# Side-chain replacements in a minibinder against PilT

The binder covers a surface of helices and loops on twitching motility protein PilT from Brevundimonas. One end of this surface is largely nonpolar, built from methionine, leucine, proline and alanine, while the other carries several aspartates. The 63-residue minibinder lays its second helix across both regions.

Target sequence: MRLLLDTHVFIWAMGQVERLPDYVSDAIGDPDNEVWLSAASIYEIEYKRERDPLLRRLPGDLIPAADALPAEWLPINPRHALTAARLDRVHKDPWDRLIAAQAMVEGLIVVSVDPAMKAFGMETLW

Starting binder sequence: SMDKERRIREHEEGMAETKKKIAESQKILAADPGDEAEFIKLVKLNQELRYLQVMKKKVEAEN

Here is the predicted structure of the unmutated complex.
């Protein structure tokens, strides 16, 4: 599978692993799978950190902790941004829209509990 | 086969050792939540456990 973690799954995979179902945890740990992290998730976490006690407990520099996961960084390019802007207005969160758009453009399965991801018509794992 | 059973046991032993290190790391972080190096260590340990779990399941699924 070619997987793109949403921001919640990324956070849980780093520090709250008990929140992952066994089949999701297995998918992330399987070396036969590609696992991707969106650059949008870093922006989302840093933007929200001051208002969220859970995010404040995360390391000040998230990059070394994220690099400990078996995942690659997915940068945001102009096609990702254009696609995100044109998505159905069902969900207003700009970071979720970017993650969904990246998955559509790159042919990735989104790992997310958020029903809005399914509402975009994407393949999801959860 | 005897080889399959040995490989399963080896993964189980590695998982047990990794779980002990996770528990120790969790105690350290509970006492000092701001220890970023220990946080990264715990991420690595959880990933090691996840990997061993998957590899054990793959061996179990062999014919």
């Amino acid at each position: 599978m070619r997987l793109l973690l949403d921001t919640h799954v990324f956070i849980w995979a780093m520090g709250q692993v008990e929140r992952l179902p066994d089949y999701v945890s297995d998918a992330i740990g399987d070396p036969d799978n590609e696992v991707w992290l969106s650059a949008a998730s870093i922006y989302e976490i840093e933007y929200k950190r001051e208002r969220d006690p859970l995010l404040r407990r995360l390391p000040g520099d998230l990059i070394p902790a994220a690099d400990a996961l078996p995942a690659e960084w997915l940068p945001i390019n102009p096609r990702h941004a254009l696609t995100a802007a044109r998505l159905d207005r069902v969900h207003k969160d700009p970071w979720d829209r970017l993650i969904a758009a990246q998955a559509m453009v790159e042919g990735l399965i989104v790992v997310s509990v958020d029903p809005a991801m399914k509402a975009f018509g994407m393949e999801t794992l959860w | 086969s005897m080889d399959k059973e040995r490989r399963i046991r080896e993964h189980e032993e590695g998982m047990a050792e990794t779980k002990k290190k996770i528990a120790e790391s969790q105690k350290i972080l509970a006492a000092d939540p701001g220890d970023e190096a220990e946080f990264i260590k715990l991420v690595k340990l959880n990933q090691e456990l996840r990997y061993l779990q998957v590899m054990k399941k793959k061996v179990e699924a062999e014919n």

All structures and binding effects described here, however plausible, are computed predictions and not measurements. Each candidate makes one replacement in the incumbent, the best binder so far, which is initially the starting design.

## 1. Ile40 to Ala

The predicted outcome of Ile40 to Ala is a large loss of binding. The binder's Ile40 rests against target Pro64 and Ala65, and with alanine the complex cannot be placed reliably. A lone methyl group is probably too short to cover this nonpolar patch. Ile40 is retained.

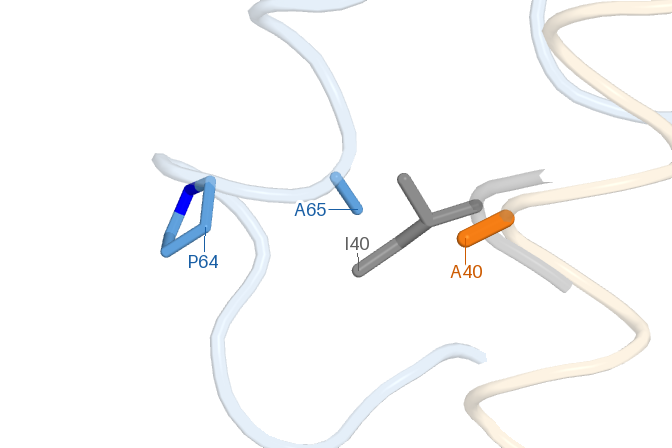
Binder Ile40 (gray) to Ala (orange), with target Pro64 and Ala65 in blue. Dashes in these pictures mark polar contacts in a single prediction; the text goes by what most predictions agree on, which may be fewer bonds.

## 2. Val54 to Asn

With Val54 to Asn, predicted binding goes down sharply. Valine lies against target Asp26, Gly29 and Asp30, whereas asparagine makes only a hydrogen bond to the Gly29 backbone. Binder Gln47 gains contact with target Leu69, but binder Tyr51 and Lys57 lose packing, and binder Lys58 loses its salt bridge to Asp30. The hydrogen bond apparently cannot repay the disturbed fit, and valine stays.

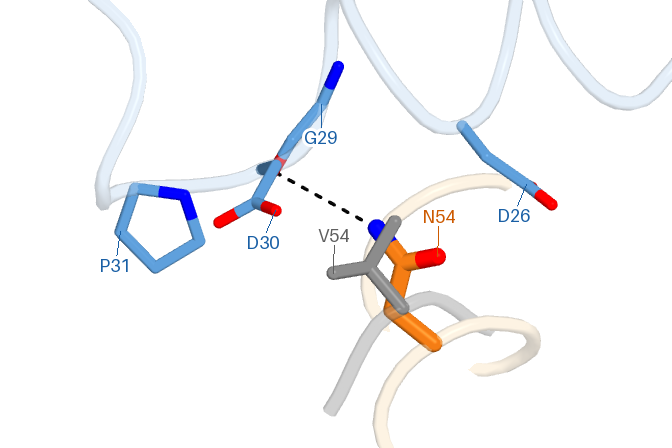
Val54 to Asn, with target Asp26, Gly29, Asp30 and Pro31.

## 3. Tyr51 to Phe

Under Tyr51 to Phe, modelled binding is essentially unaffected. Either ring sits against target Pro31, a common pairing of aromatic side chain and proline. This suggests that the tyrosine hydroxyl contributes little. The incumbent keeps Tyr51.

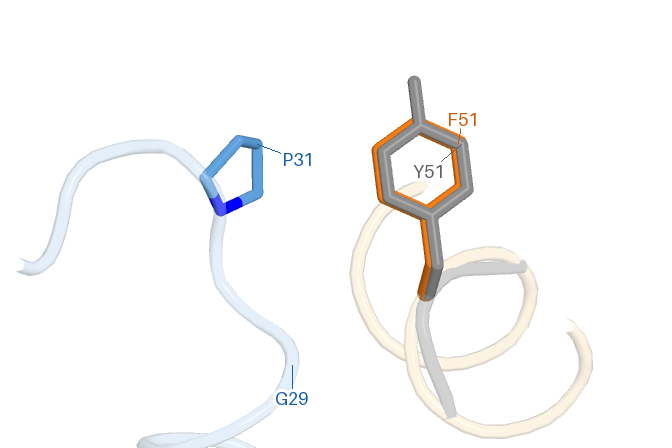
Tyr51 to Phe, with target Gly29 and Pro31.

## 4. Lys57 to Met

In silico, Lys57 to Met should not appreciably alter affinity. Methionine preserves the packing against target Asp26 but gives up the salt bridge, and binder Arg50 loses its hydrogen bond to target Ser25 and its contact with target Gly29. The bridge may be worth little because water competes for both charges. The replacement is not carried forward.

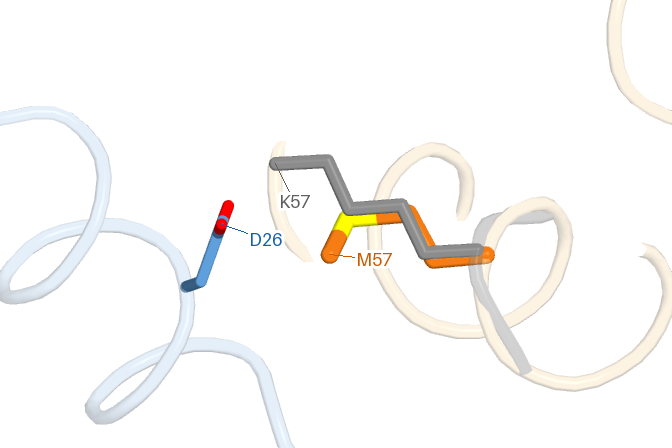
Lys57 to Met, with target Asp26.

## 5. Lys44 to Phe

The computed outcome of Lys44 to Phe is a large loss of binding. Lysine lies against target Ala68, which the phenyl ring only grazes. Farther along the helix, binder Arg50 loses its hydrogen bond to target Ser25, and binder Lys57 its packing against target Asp26. A rigid ring may be unable to follow the surface as the flexible lysine does. Lys44 remains.

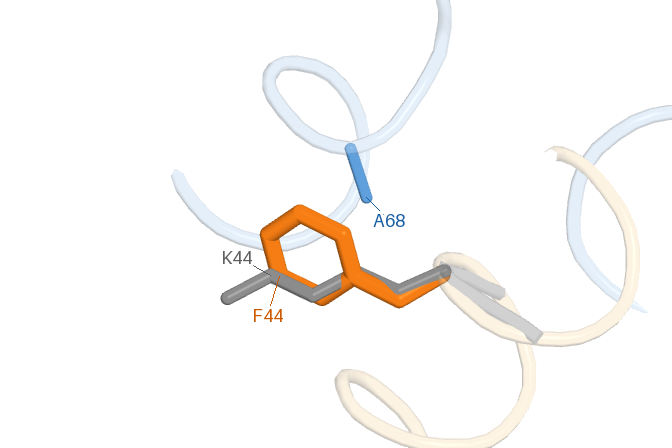
Lys44 to Phe, with target Ala68.

## 6. Phe39 to Ile

On changing Phe39 to Ile, predicted binding goes down. Phenylalanine spans target Met14, Leu58, Pro59 and Ala65, while isoleucine reaches only Pro59. Both side chains are hydrophobic, so the loss probably reflects the reach and breadth of the ring. The incumbent is unchanged.

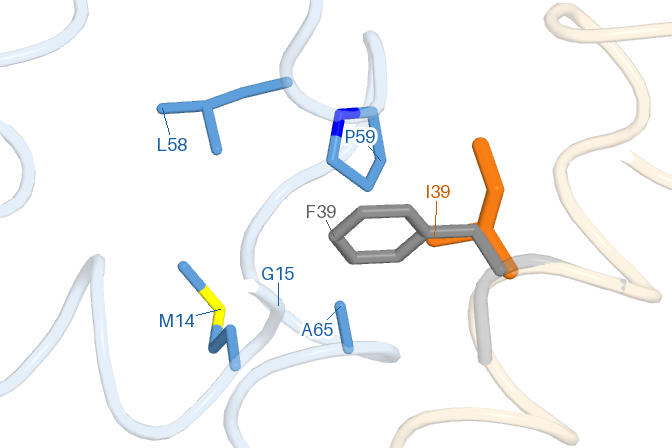
Phe39 to Ile, with target Met14, Leu58, Pro59 and Ala65.

## 7. Val54 to Arg

Under Val54 to Arg, modelled binding is far worse. Arginine forms no salt bridge with the nearby aspartates, and trades valine's contacts with target Asp26, Gly29 and Asp30 for one with Pro31. Binder Tyr51 and Met55 both lose that proline, and binder Lys58 loses its bridge to Asp30.

New contacts appear elsewhere, including binder Pro33 against target Arg57, but do not compensate. The long side chain seems to displace its neighbours, so Val54 is kept.

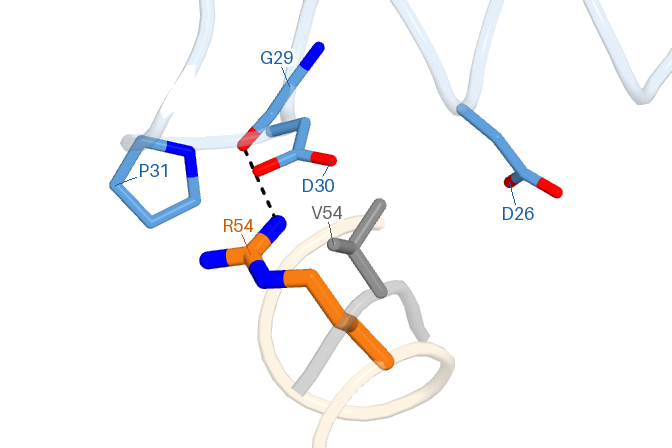
Val54 to Arg, with target Asp26, Gly29, Asp30 and Pro31.

## 8. Glu36 to Phe

In silico, Glu36 to Phe should lower affinity. Glutamate touches target Pro59 and hydrogen bonds to the backbone of Gly60. Phenylalanine covers more of the target, meeting Pro59, Asp61 and Pro64, but its ring cannot make that bond. Binder Arg50 also loses its hydrogen bond to target Ser25 and its contact with Gly29. The added packing appears to be worth less than these interactions, and Glu36 stays.

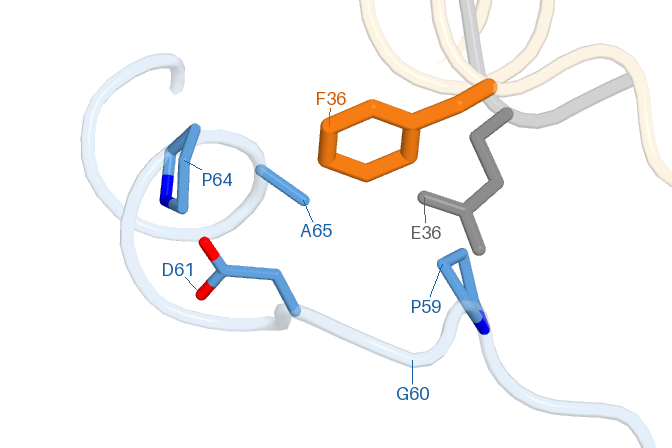
Glu36 to Phe, with target Pro59, Gly60, Asp61 and Pro64.

## 9. Phe39 to Trp

The expected outcome of Phe39 to Trp is no real change in binding. Tryptophan holds target Leu58 and Pro59 but leaves Met14 and Ala65. Other contacts shift in both directions: Ala65, for example, passes from binder Ile40 to binder Val43, and binder Asn46 gains a hydrogen bond to the Met14 backbone. The site seems to accommodate a larger aromatic ring without benefiting from it. Phe39 is retained.

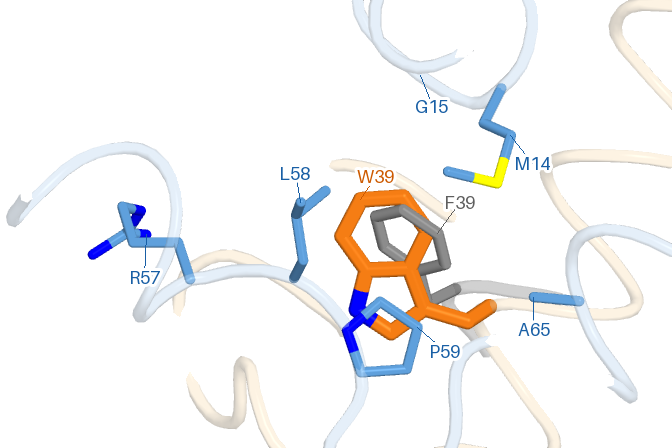
Phe39 to Trp, with target Met14, Leu58, Pro59 and Ala65.

## 10. Phe39 to Glu

With Phe39 to Glu, computed binding goes down steeply. No dependable bound arrangement emerges, so there are no new contacts to compare. A likely cause is that the ring's packing against target Met14, Leu58, Pro59 and Ala65 gives way to a carboxylate, which is costly to bury among nonpolar groups. The incumbent stands.

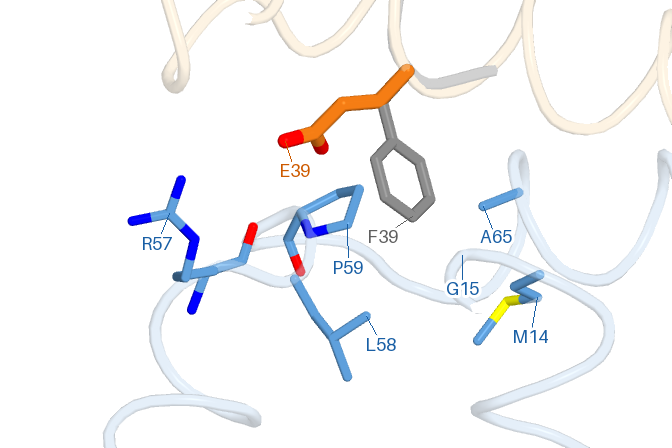
Phe39 to Glu, overlaid on the incumbent's pose, with target Met14, Leu58, Pro59 and Ala65.

## 11. Arg50 to Lys

Under Arg50 to Lys, predicted binding is better. Arginine hydrogen bonds to target Ser25 and lies against Ser25, Ile28 and Gly29. Lysine keeps both interactions with Ser25 and exchanges the others for packing and a salt bridge with target Asp26. Binder Gln47 gains target Leu69, while binder Val54 and Lys57 lose packing against Gly29 and Asp26, respectively.

Since the charge is unchanged, the gain plausibly comes from placing it better against the acidic surface. This candidate becomes the incumbent.

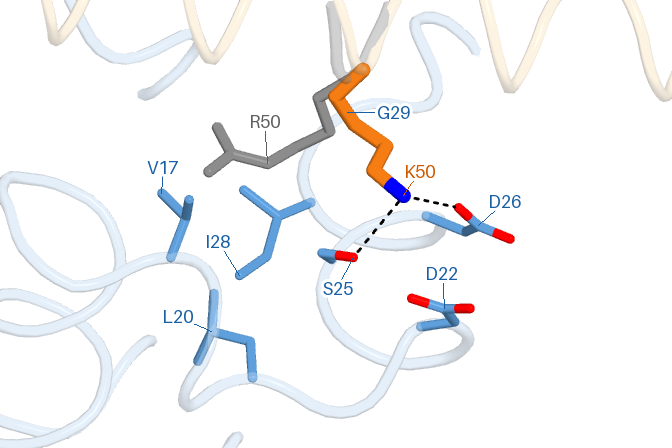
Arg50 to Lys, with target Ser25, Asp26, Ile28 and Gly29.

## 12. Ile40 to Thr

The modelled outcome of Ile40 to Thr is a large loss of binding relative to the new incumbent. Threonine maintains contact with target Ala65 but no longer reaches Pro64. It branches at the same carbon as isoleucine yet is shorter and polar, which suggests that branching cannot substitute for nonpolar bulk here. Ile40 stays.

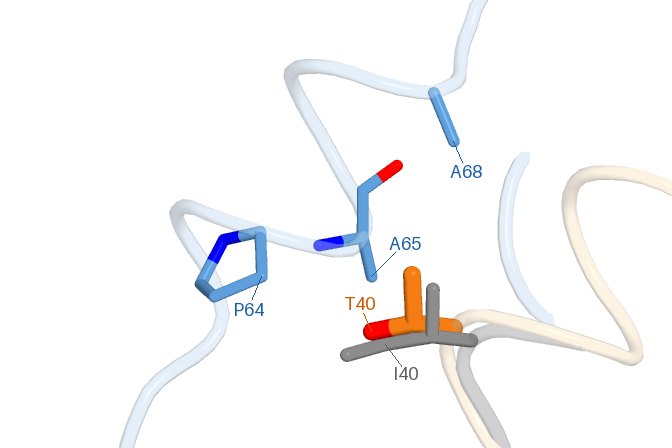
Ile40 to Thr, with target Pro64, Ala65 and Ala68.

## 13. Ile40 to Gln

On changing Ile40 to Gln, expected binding goes down greatly. The binder's placement on the target becomes uncertain. Glutamine has the length that alanine and threonine lack, but its polar amide is presumably a poor partner for target Pro64 and Ala65, which isoleucine covers. The candidate is set aside.

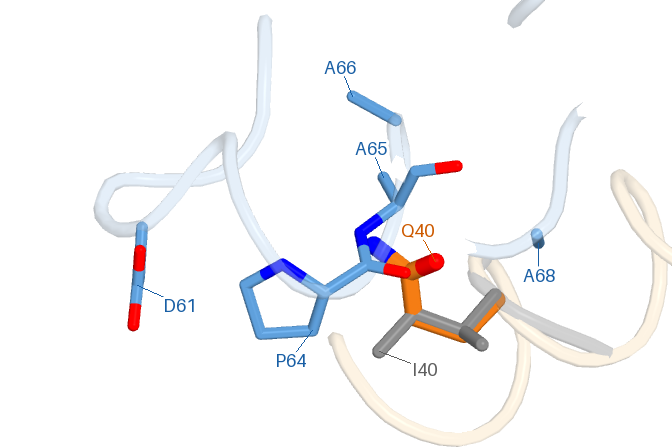
Ile40 to Gln, overlaid on the incumbent's pose, with target Asp61, Pro64, Ala65 and Ala68.

## 14. Val43 to Met

Under Val43 to Met, computed binding is about the same. Both side chains contact target Met14, Ala68 and Leu69. Binder Phe39 exchanges target Ala65 for Leu58, and binder Ile40 loses target Pro64. The extra length appears to redistribute the packing without improving it, and Val43 remains.

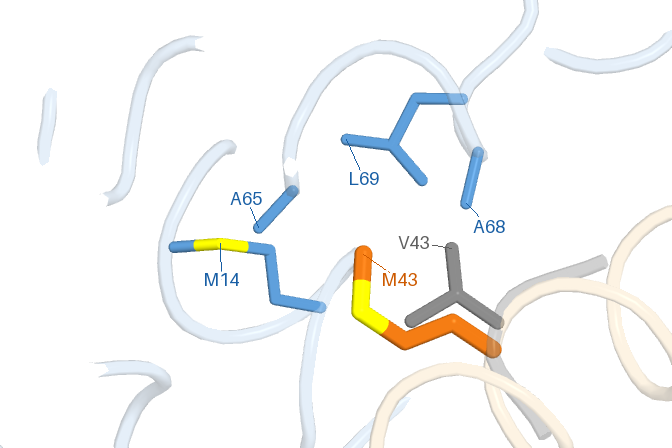
Val43 to Met, with target Met14, Ala65, Ala68 and Leu69.

## 15. Phe39 to Arg

In silico, Phe39 to Arg should lower affinity severely. In the incumbent the ring meets target Met14, Pro59 and Ala65, whereas the arginine variant yields no trustworthy complex. Together with the glutamate result, this implies that the patch disfavors charge of either sign. Phe39 is kept.

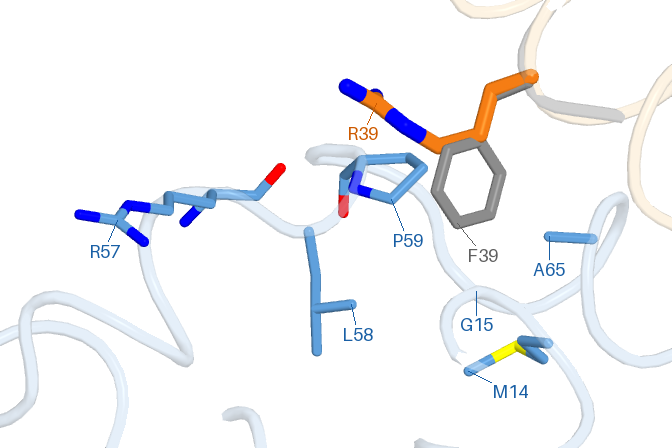
Phe39 to Arg, overlaid on the incumbent's pose, with target Met14, Arg57, Pro59 and Ala65.

## 16. Gln47 to Trp

The predicted outcome of Gln47 to Trp is a gain in binding. Glutamine touches only target Leu69 and Pro70. Tryptophan keeps both, extends to target Ala13, Val17, Leu20, Ser25, Ile28 and Gly29, and hydrogen bonds to the Ala13 backbone.

The indole probably fills a mostly nonpolar hollow that glutamine leaves open, with its ring NH suited to a backbone carbonyl. It also covers Ile28 and Gly29, which binder position 50 gives up on becoming lysine, although any dependence between the two replacements is untested. This candidate becomes the incumbent.

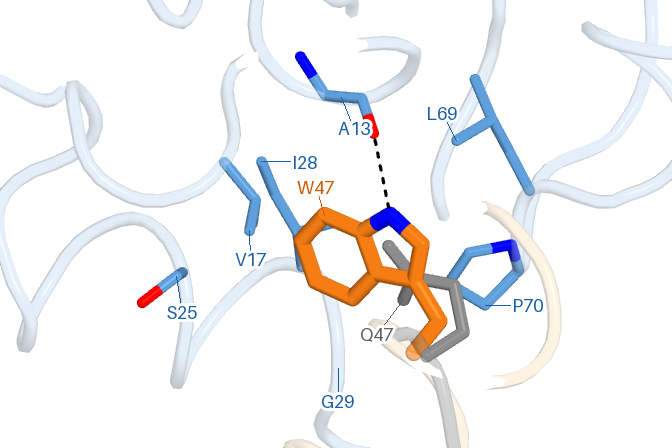
Gln47 to Trp, with target Ala13, Val17, Ser25, Ile28, Gly29, Leu69 and Pro70.

## The resulting design

The best design combines Arg50 to Lys with Gln47 to Trp. It is predicted to bind far better than the starting design, and its interface is modelled with confidence.

Final binder sequence: SMDKERRIREHEEGMAETKKKIAESQKILAADPGDEAEFIKLVKLNWELKYLQVMKKKVEAEN

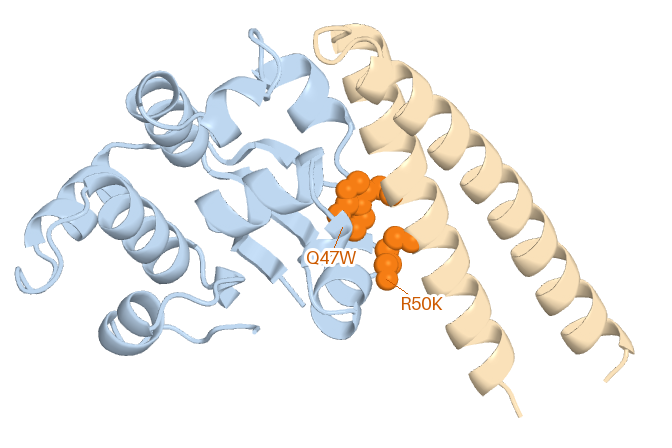
The whole final complex, with the target pale blue, the binder pale orange, and the replaced side chains Trp47 and Lys50 as orange spheres.

## What the target wants from a binder

At the nonpolar end of the site, the predictions favor an aromatic ring at binder position 39, either Phe or Trp, together with isoleucine at 40 and a hydrophobic side chain such as Val or Met at 43. Beside these, they prefer the hydrogen-bonding Glu36 and the flexible Lys44 to phenylalanine. In the middle they favor tryptophan at 47, which joins broad packing to a backbone hydrogen bond.

Toward the acidic end, they favor lysine at binder position 50, paired with target Ser25 and Asp26, and a compact valine at 54. Positions 51 and 57 are more permissive, accepting Phe and Met, respectively.

The predictions argue against charge or a smaller aliphatic side chain at 39, small or polar residues at 40, and Asn or Arg at 54. Added bulk appears to help only where the target has room for it, and positive charge where it can reach an acidic partner without displacing its neighbours.